The target is an MmcQ/YjbR family DNA-binding protein from a Flavobacteriales bacterium. The site consists of an exposed strand edge, an adjoining helix and the loops around them.

Target sequence: MSDCNYKMLSSNEIGNVLYCKEYQEMIIGVGTFILKFKDEQPKIFLKALLGTKDEYDLKKNHLVEKVFLKTPVKNMMLALSWEELNLSIDLLQVAFLNLEVSEILAVKI

Starting design, a 94-residue minibinder: SKEADVVAVTDDGSMTALVAISIEDERTTIKIKVFPDEDEDEENGWGPFKSFSARIRIDNLGKDVTIDEAVERARDAIEDMGVNDLTFRLVSAN

Backbone model:
């Protein structure tokens, strides 16, 4: 089995994102969870976070403590405060930006 | 201090709210949890879920806050989130 060199793409209060180019695997540590994604899964996750934020922005109520996301596990939901939701979105957006920059810089021309 | 537990269900039965009320000398706290009674979108995958929790903190300002007043504040908050036509039922009170 080949070794995988994980590089940190982003970090903030809620966690960090590690990336392995060899396996094209993104590891996202958020709170008490570790999520291991391949291919387009991290983008699907970010889209779900953004969709959740958009759903509640227009109905924003200062009283809401937690919002919930469906996960691929039928009987498990992810509960996030508004702050945790925004921190997770930022974590992933920065990670994708840094990944894009890294890929641009790796082009040797 | 006064405490109460209240349940509300929408007329069509699609949504349930659990409301916990705690009325103390200086502060009233209302905790709300709303969830759908049916999970029709049980397709596996990441996505929004129609459930939320909320908390209302009220300074009593020397007034004697009643359970009925706290219930109306909960109703208003739940309706602001788009959940309407609620029938409230007191489950317990001390």
């Amino acid at each position: 089995m080949s070794d995988c060199n994980y590089k940190m793409l982003s970090s903030n209060e809620i966690g960090n994102v590690l990336y392995c180019k060899e396996y094209q695997e993104m590891i996202i540590g958020v709170g008490t969870f570790i999520l291991k994604f391949k291919d387009e899964q991290p983008k699907i996750f970010l889209k779900a976070l953004l969709g959740t934020k958009d759903e509640y922005d227009l109905k924003k109520n200062h009283l809401v403590e937690k919002v919930f996301l469906k996960t691929p596990v039928k009987n498990m939901m992810l509960a996030l405060s508004w702050e945790e939701l925004n921190l997770s979105i930022d974590l992933l957006q920065v990670a994708f930006l840094n990944l894009e920059v890294s890929e641009i810089l790796a082009v040797k021309i | 201090s006064k405490e109460a537990d209240v349940v509300a269900v929408t007329d069509d039965g699609s949504m349930t709210a659990l409301v916990a009320i705690s009325i103390e000398d200086e502060r009233t706290t209302i905790k709300i949890k709303v969830f759908p009674d049916e999970d029709e979108d049980e397709e596996n995958g990441w996505g929004p879920f129609k459930s939320f929790s909320a908390r209302i903190r009220i300074d009593n300002l020397g007034k004697d806050v009643t359970i009925d007043e706290a219930v109306e504040r909960a109703r208003d908050a739940i309706e602001d989130m788009g959940v309407n036509d609620l029938t409230f039922r007191l489950v317990s009170a001390n």

None of these binders was made or tested, so all structures and outcomes are computed predictions.

At the start, the binder's fourth strand and the preceding loop ran along target residues Leu63 to Lys70, pairing backbone to backbone. Binder Trp46 sat among target Leu35, Phe37, Phe45 and Pro72, while Met81 in the binder's helix met target Tyr56 and Val64. Each trial mutated the best design so far and was compared with it, and only improvements were carried forward.

## Trial 1: E42Y+I56W

Predicted affinity for the E42Y+I56W variant went down. Binder Glu42, in a loop, had made no lasting contact, while strand residue Ile56 had rested against target Leu63. The variant could not be placed reliably on the target. Tryptophan may have been too bulky, but neither mutation was tried alone.

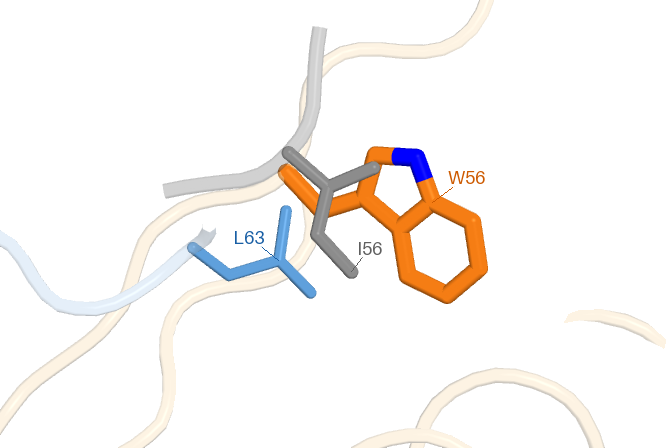
I56W beside target Leu63, with the old side chain in gray, the new one in orange and target residues in blue. Only one of the repeated predictions is pictured each time, with dashes for its possible hydrogen bonds; the text goes by what most predictions agree on, which may be fewer bonds.

## Trial 2: F49S

F49S was predicted to make the binder stick more tightly, and was kept. In the binder's loop, Phe49 had lain against target Phe68, Leu69, Lys70 and Met77, with a backbone hydrogen bond to Phe68. Serine only brushed them, but binder Ser51 gained a backbone bond to Phe68. A smaller residue may have let the loop settle better along the target strand.

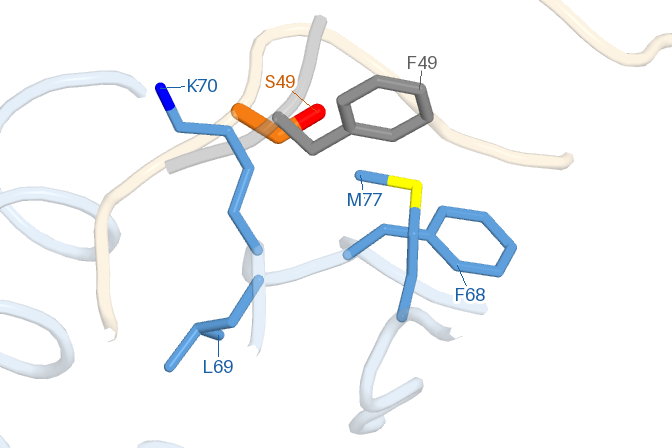
F49S with target Phe68, Leu69, Lys70 and Met77.

## Trial 3: R55L

With R55L, the modelled association seemed to hold. Leucine at this binder strand position gave up the salt bridge to target Glu65, but still touched that residue and kept the backbone bond to target Leu63. The charge pair therefore appeared dispensable.

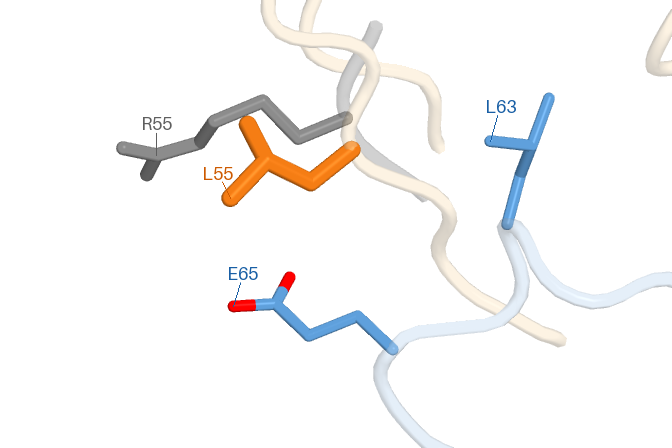
R55L with target Leu63 and Glu65.

## Trial 4: S49E

Predicted affinity for the S49E variant fell sharply. Binder Ser49 had lightly touched a largely nonpolar target patch including Phe68, Leu69 and Met77, and with glutamate no dependable bound arrangement emerged. A longer, charged side chain was probably costly to bury there.

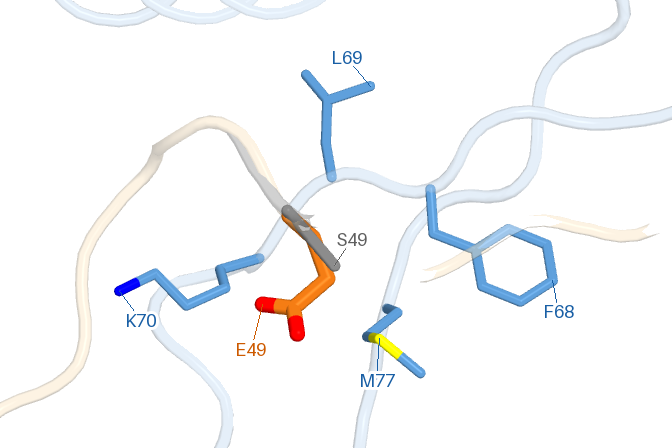
S49E with target Phe68, Leu69, Lys70 and Met77.

## Trial 5: G45W+S51M

G45W+S51M left the binder predicted to stick much as before. Binder Trp45, like the glycine, only grazed target Lys70 to Pro72. Binder Met51 kept the backbone bond to target Tyr56 and still touched Phe68, while the backbone bond to Phe68 shifted to binder Ser49. The added bulk in the loop brought no evident benefit.

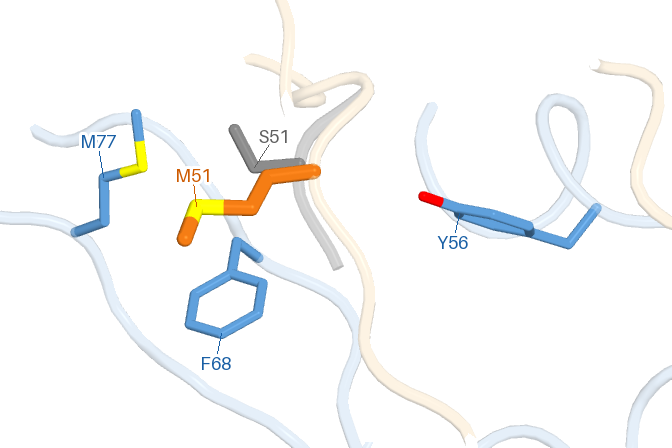
S51M with target Tyr56, Phe68 and Met77.

## Trial 6: E43N

With E43N, the computed association seemed unchanged. Neither residue at this binder loop position made a persistent target contact, which probably explains why removing the charge mattered little.

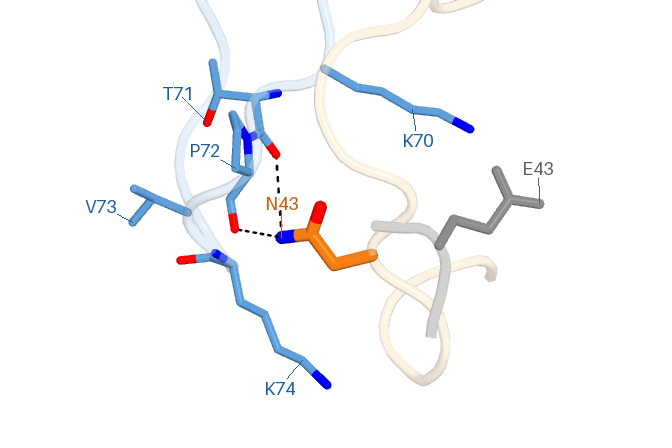
E43N with target Lys70, Thr71, Pro72, Val73 and Lys74.

## Trial 7: S51G

Predicted affinity for the S51G variant rose greatly, and the mutation joined F49S in the best design so far. Glycine gave up serine's packing against target Phe68 and Met77 but retained the backbone bonds to Tyr56 and Phe68. Binder Pro36, Asn44 and Ser53 gained contacts with target Met77, Lys74 and Phe68, respectively. Glycine's small size and backbone freedom may have allowed a closer fit across the site.

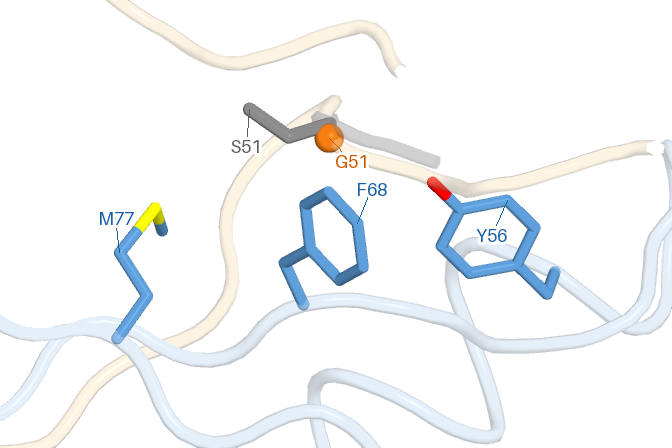
S51G with target Tyr56, Phe68 and Met77.

## Trial 8: S49N+S53I

S49N+S53I was predicted to make the binder stick less tightly. Binder Ser49 by now hydrogen-bonded to the backbone of target Phe68 and touched Lys70. Asparagine instead used its own backbone to bond to target Phe68 and Tyr56. In the binder's strand, Ile53 kept the backbone pairing but lacked the hydroxyl that had bonded to target Lys66. Losing either serine could have been responsible.

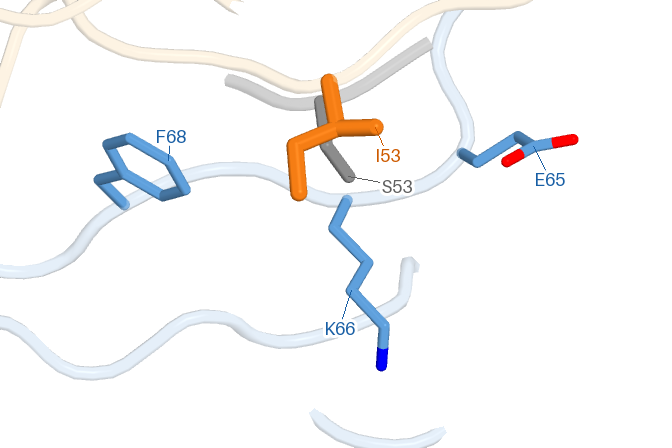
S53I with target Glu65, Lys66 and Phe68.

## Trial 9: F52N

With F52N, the modelled association seemed to deteriorate severely. Phe52 in the binder's strand had leaned on target Tyr56 and Val64, and the variant had no trustworthy placement. A small polar amide was probably a poor substitute for the ring against these hydrophobic side chains.

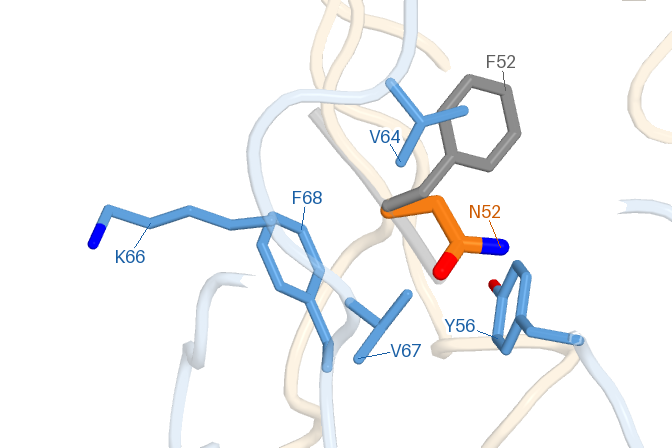
F52N, overlaid on the earlier design's pose, with target Tyr56, Val64, Lys66, Val67 and Phe68.

## Trial 10: W46M

Predicted affinity for the W46M variant dropped. Methionine kept most of tryptophan's partners and reached target Gln41 and Ile44, but lost Leu35. In the same binder loop, Glu42 lost its salt bridge to target Lys70, and Asn44 left target Pro72 and Lys74. The broad, rigid indole may have anchored the whole loop.

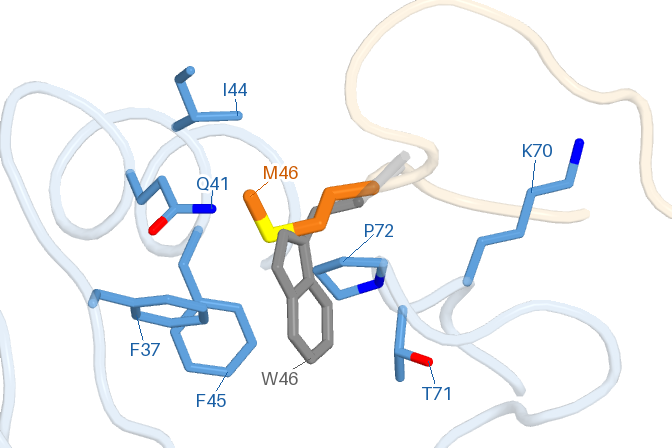
W46M with target Phe37, Gln41, Ile44, Phe45, Lys70, Thr71 and Pro72.

## Trial 11: R55T+R89E

Put simply, R55T+R89E left the binder expected to stick about as tightly. Binder Thr55 replaced the salt bridge to target Glu65 with a hydrogen bond and preserved the backbone bond to Leu63. Position 89, on the binder's fifth strand, made no regular target contact with either charge.

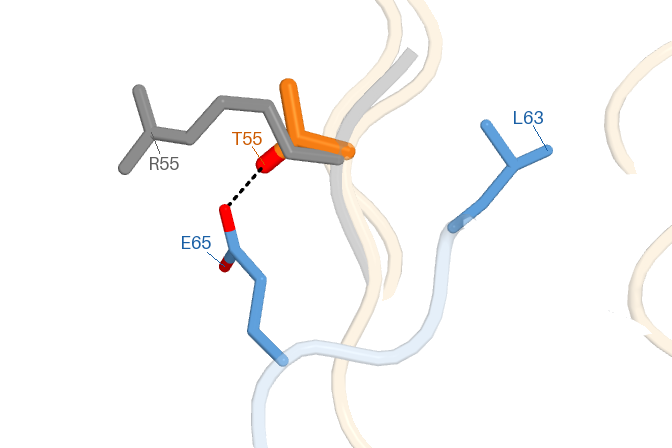
R55T with target Leu63 and Glu65.

## Trial 12: R55H

With R55H, the computed association seemed to weaken. Histidine still bonded to target Leu63 and Glu65, though without the salt bridge, and binder Asn44 lost touch with target Pro72. Leucine and threonine had shed the same salt bridge harmlessly, so the contacts did not clearly explain this result.

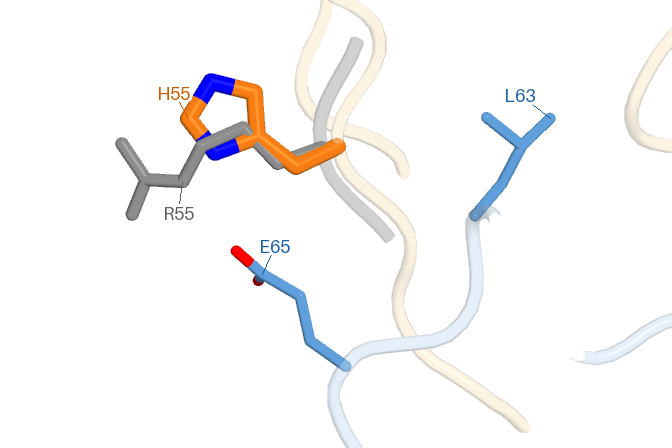
R55H with target Leu63 and Glu65.

## Trial 13: A77V+M81V

Predicted affinity for the A77V+M81V variant stayed about the same. On the binder's helix, Val77 only skimmed target Asn61 and Leu63, while Val81 kept target Tyr56 and traded Val64 for Asn61. Binder Ala54 and Ile56 came away from target Leu63 without apparent net cost.

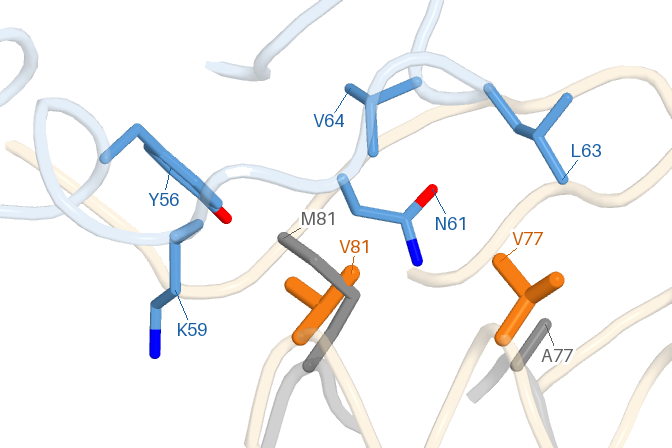
A77V+M81V with target Tyr56, Lys59, Asn61, Leu63 and Val64.

## Trial 14: E38D+S49V

E38D+S49V was predicted to loosen the binder's grip. In the binder's loop, the shorter Asp38 lost glutamate's contact with target Lys74. Val49 touched target Phe68 and Lys70 but could not supply serine's hydrogen bond, and the salt bridge from binder Glu42 to Lys70 also disappeared. Either mutation could have contributed.

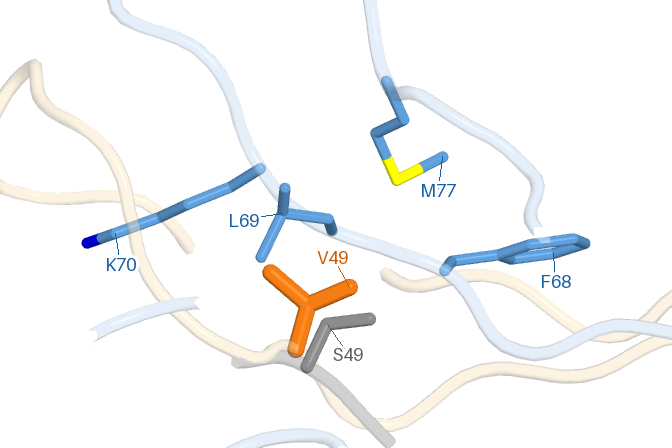
S49V with target Phe68, Leu69, Lys70 and Met77.

## Trial 15: F35Y

With F35Y, the modelled association seemed to hold. Phe35, on the binder's third strand, had made glancing contact with target Phe68 and Met77. Tyrosine brushed only Phe68, and its hydroxyl found no partner on the target.

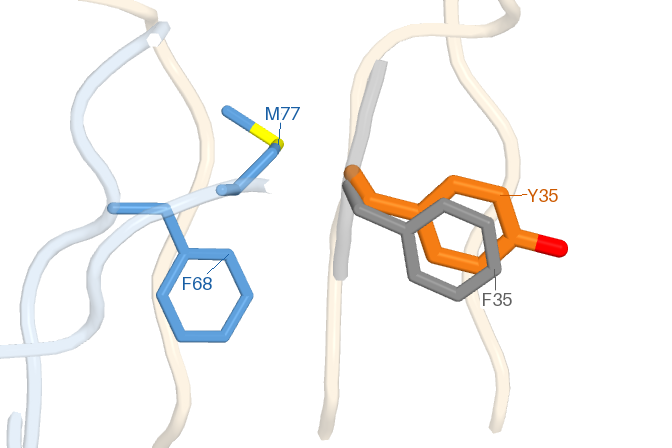
F35Y with target Phe68 and Met77.

## Trial 16: P48Y

Predicted affinity for the P48Y variant fell steeply. Binder Pro48 had nestled against Gly51 and Thr52 of the target helix, whereas tyrosine lay against Thr52, Glu55 and Tyr56. Proline probably suited the shallow surface left by the target's glycine, and may also have held the binder's loop in shape.

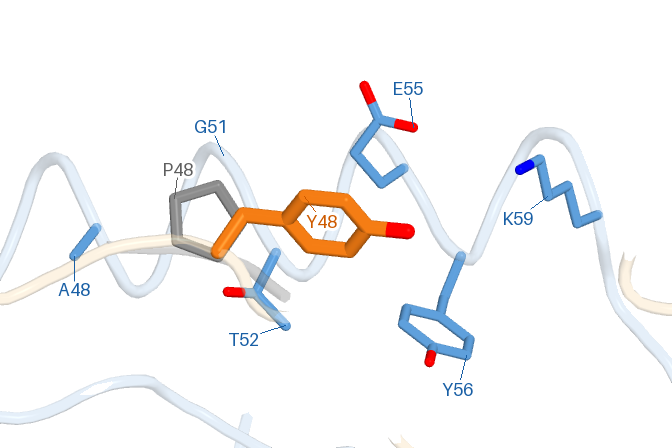
P48Y with target Ala48, Gly51, Thr52, Glu55, Tyr56 and Lys59.

## Trial 17: N44P+A77M

N44P+A77M was predicted to make the binder stick more tightly, and both mutations were kept. Binder Pro44 retained the contacts with target Pro72 and Lys74, perhaps while stiffening the loop. On the binder's helix, Met77 settled against target Leu63, which alanine had scarcely reached, and Asp80 and Met81 gained hydrogen bonds to target Asn61 and Lys59, respectively. Contacts with target Tyr56 were lost. The benefit could not be assigned to either mutation alone.

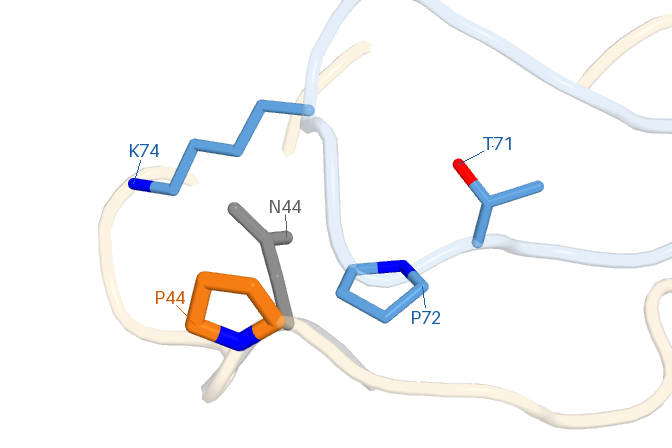
N44P with target Thr71, Pro72 and Lys74.

## Trial 18: S49F

With S49F, the computed association seemed to deteriorate. The restored phenylalanine again covered target Phe68, Leu69, Lys70 and Met77, but serine's side-chain hydrogen bond was gone and binder Pro36 lost target Met77. As in trial 2, more packing at this position did not mean better predicted binding, perhaps because the ring hindered the fit nearby.

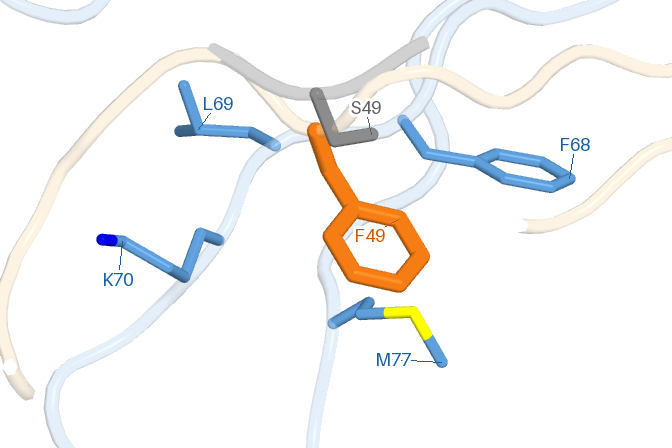
S49F with target Phe68, Leu69, Lys70 and Met77.

## The best design and what the target favored

The best design came from trial 17 and carried N44P+F49S+S51G+A77M. Its predicted binding was far better than the starting design's, and its interface was modelled with confidence.

Final sequence: SKEADVVAVTDDGSMTALVAISIEDERTTIKIKVFPDEDEDEEPGWGPSKGFSARIRIDNLGKDVTIDEAVERARDMIEDMGVNDLTFRLVSAN

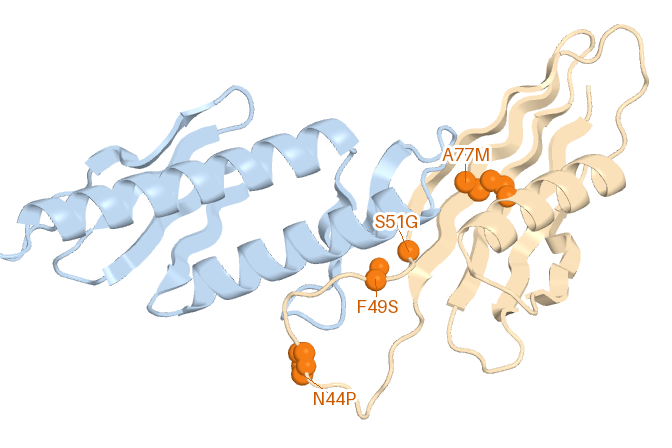
The whole final complex, with the target in pale blue, the binder in pale orange and the side chains that differ from the start as orange spheres.

The predictions favored a binder that paired its backbone with the target from Leu63 to Lys70, through binder positions 47, 51, 53 and 55. Around that pairing they favored well-fitted nonpolar anchors: binder Trp46 among target Leu35, Phe37 and Phe45, compact Pro48 against the target helix, and aromatic Phe52 on target Val64. Between the anchors, small residues did best, namely serine at binder position 49 and glycine at 51. Binder Pro44 and Met77 were favored as a pair, and the case for retaining Ser53 and Ile56 likewise came only from combined mutations.

Binder position 55 tolerated leucine or threonine in place of arginine, though not histidine, and changes at the peripheral positions 35, 43, 45 and 89 made little apparent difference. The predictions argued against methionine at binder position 46 and larger residues at 49, and most strongly against glutamate at 49, a bulky tyrosine at 48 and a polar asparagine at 52.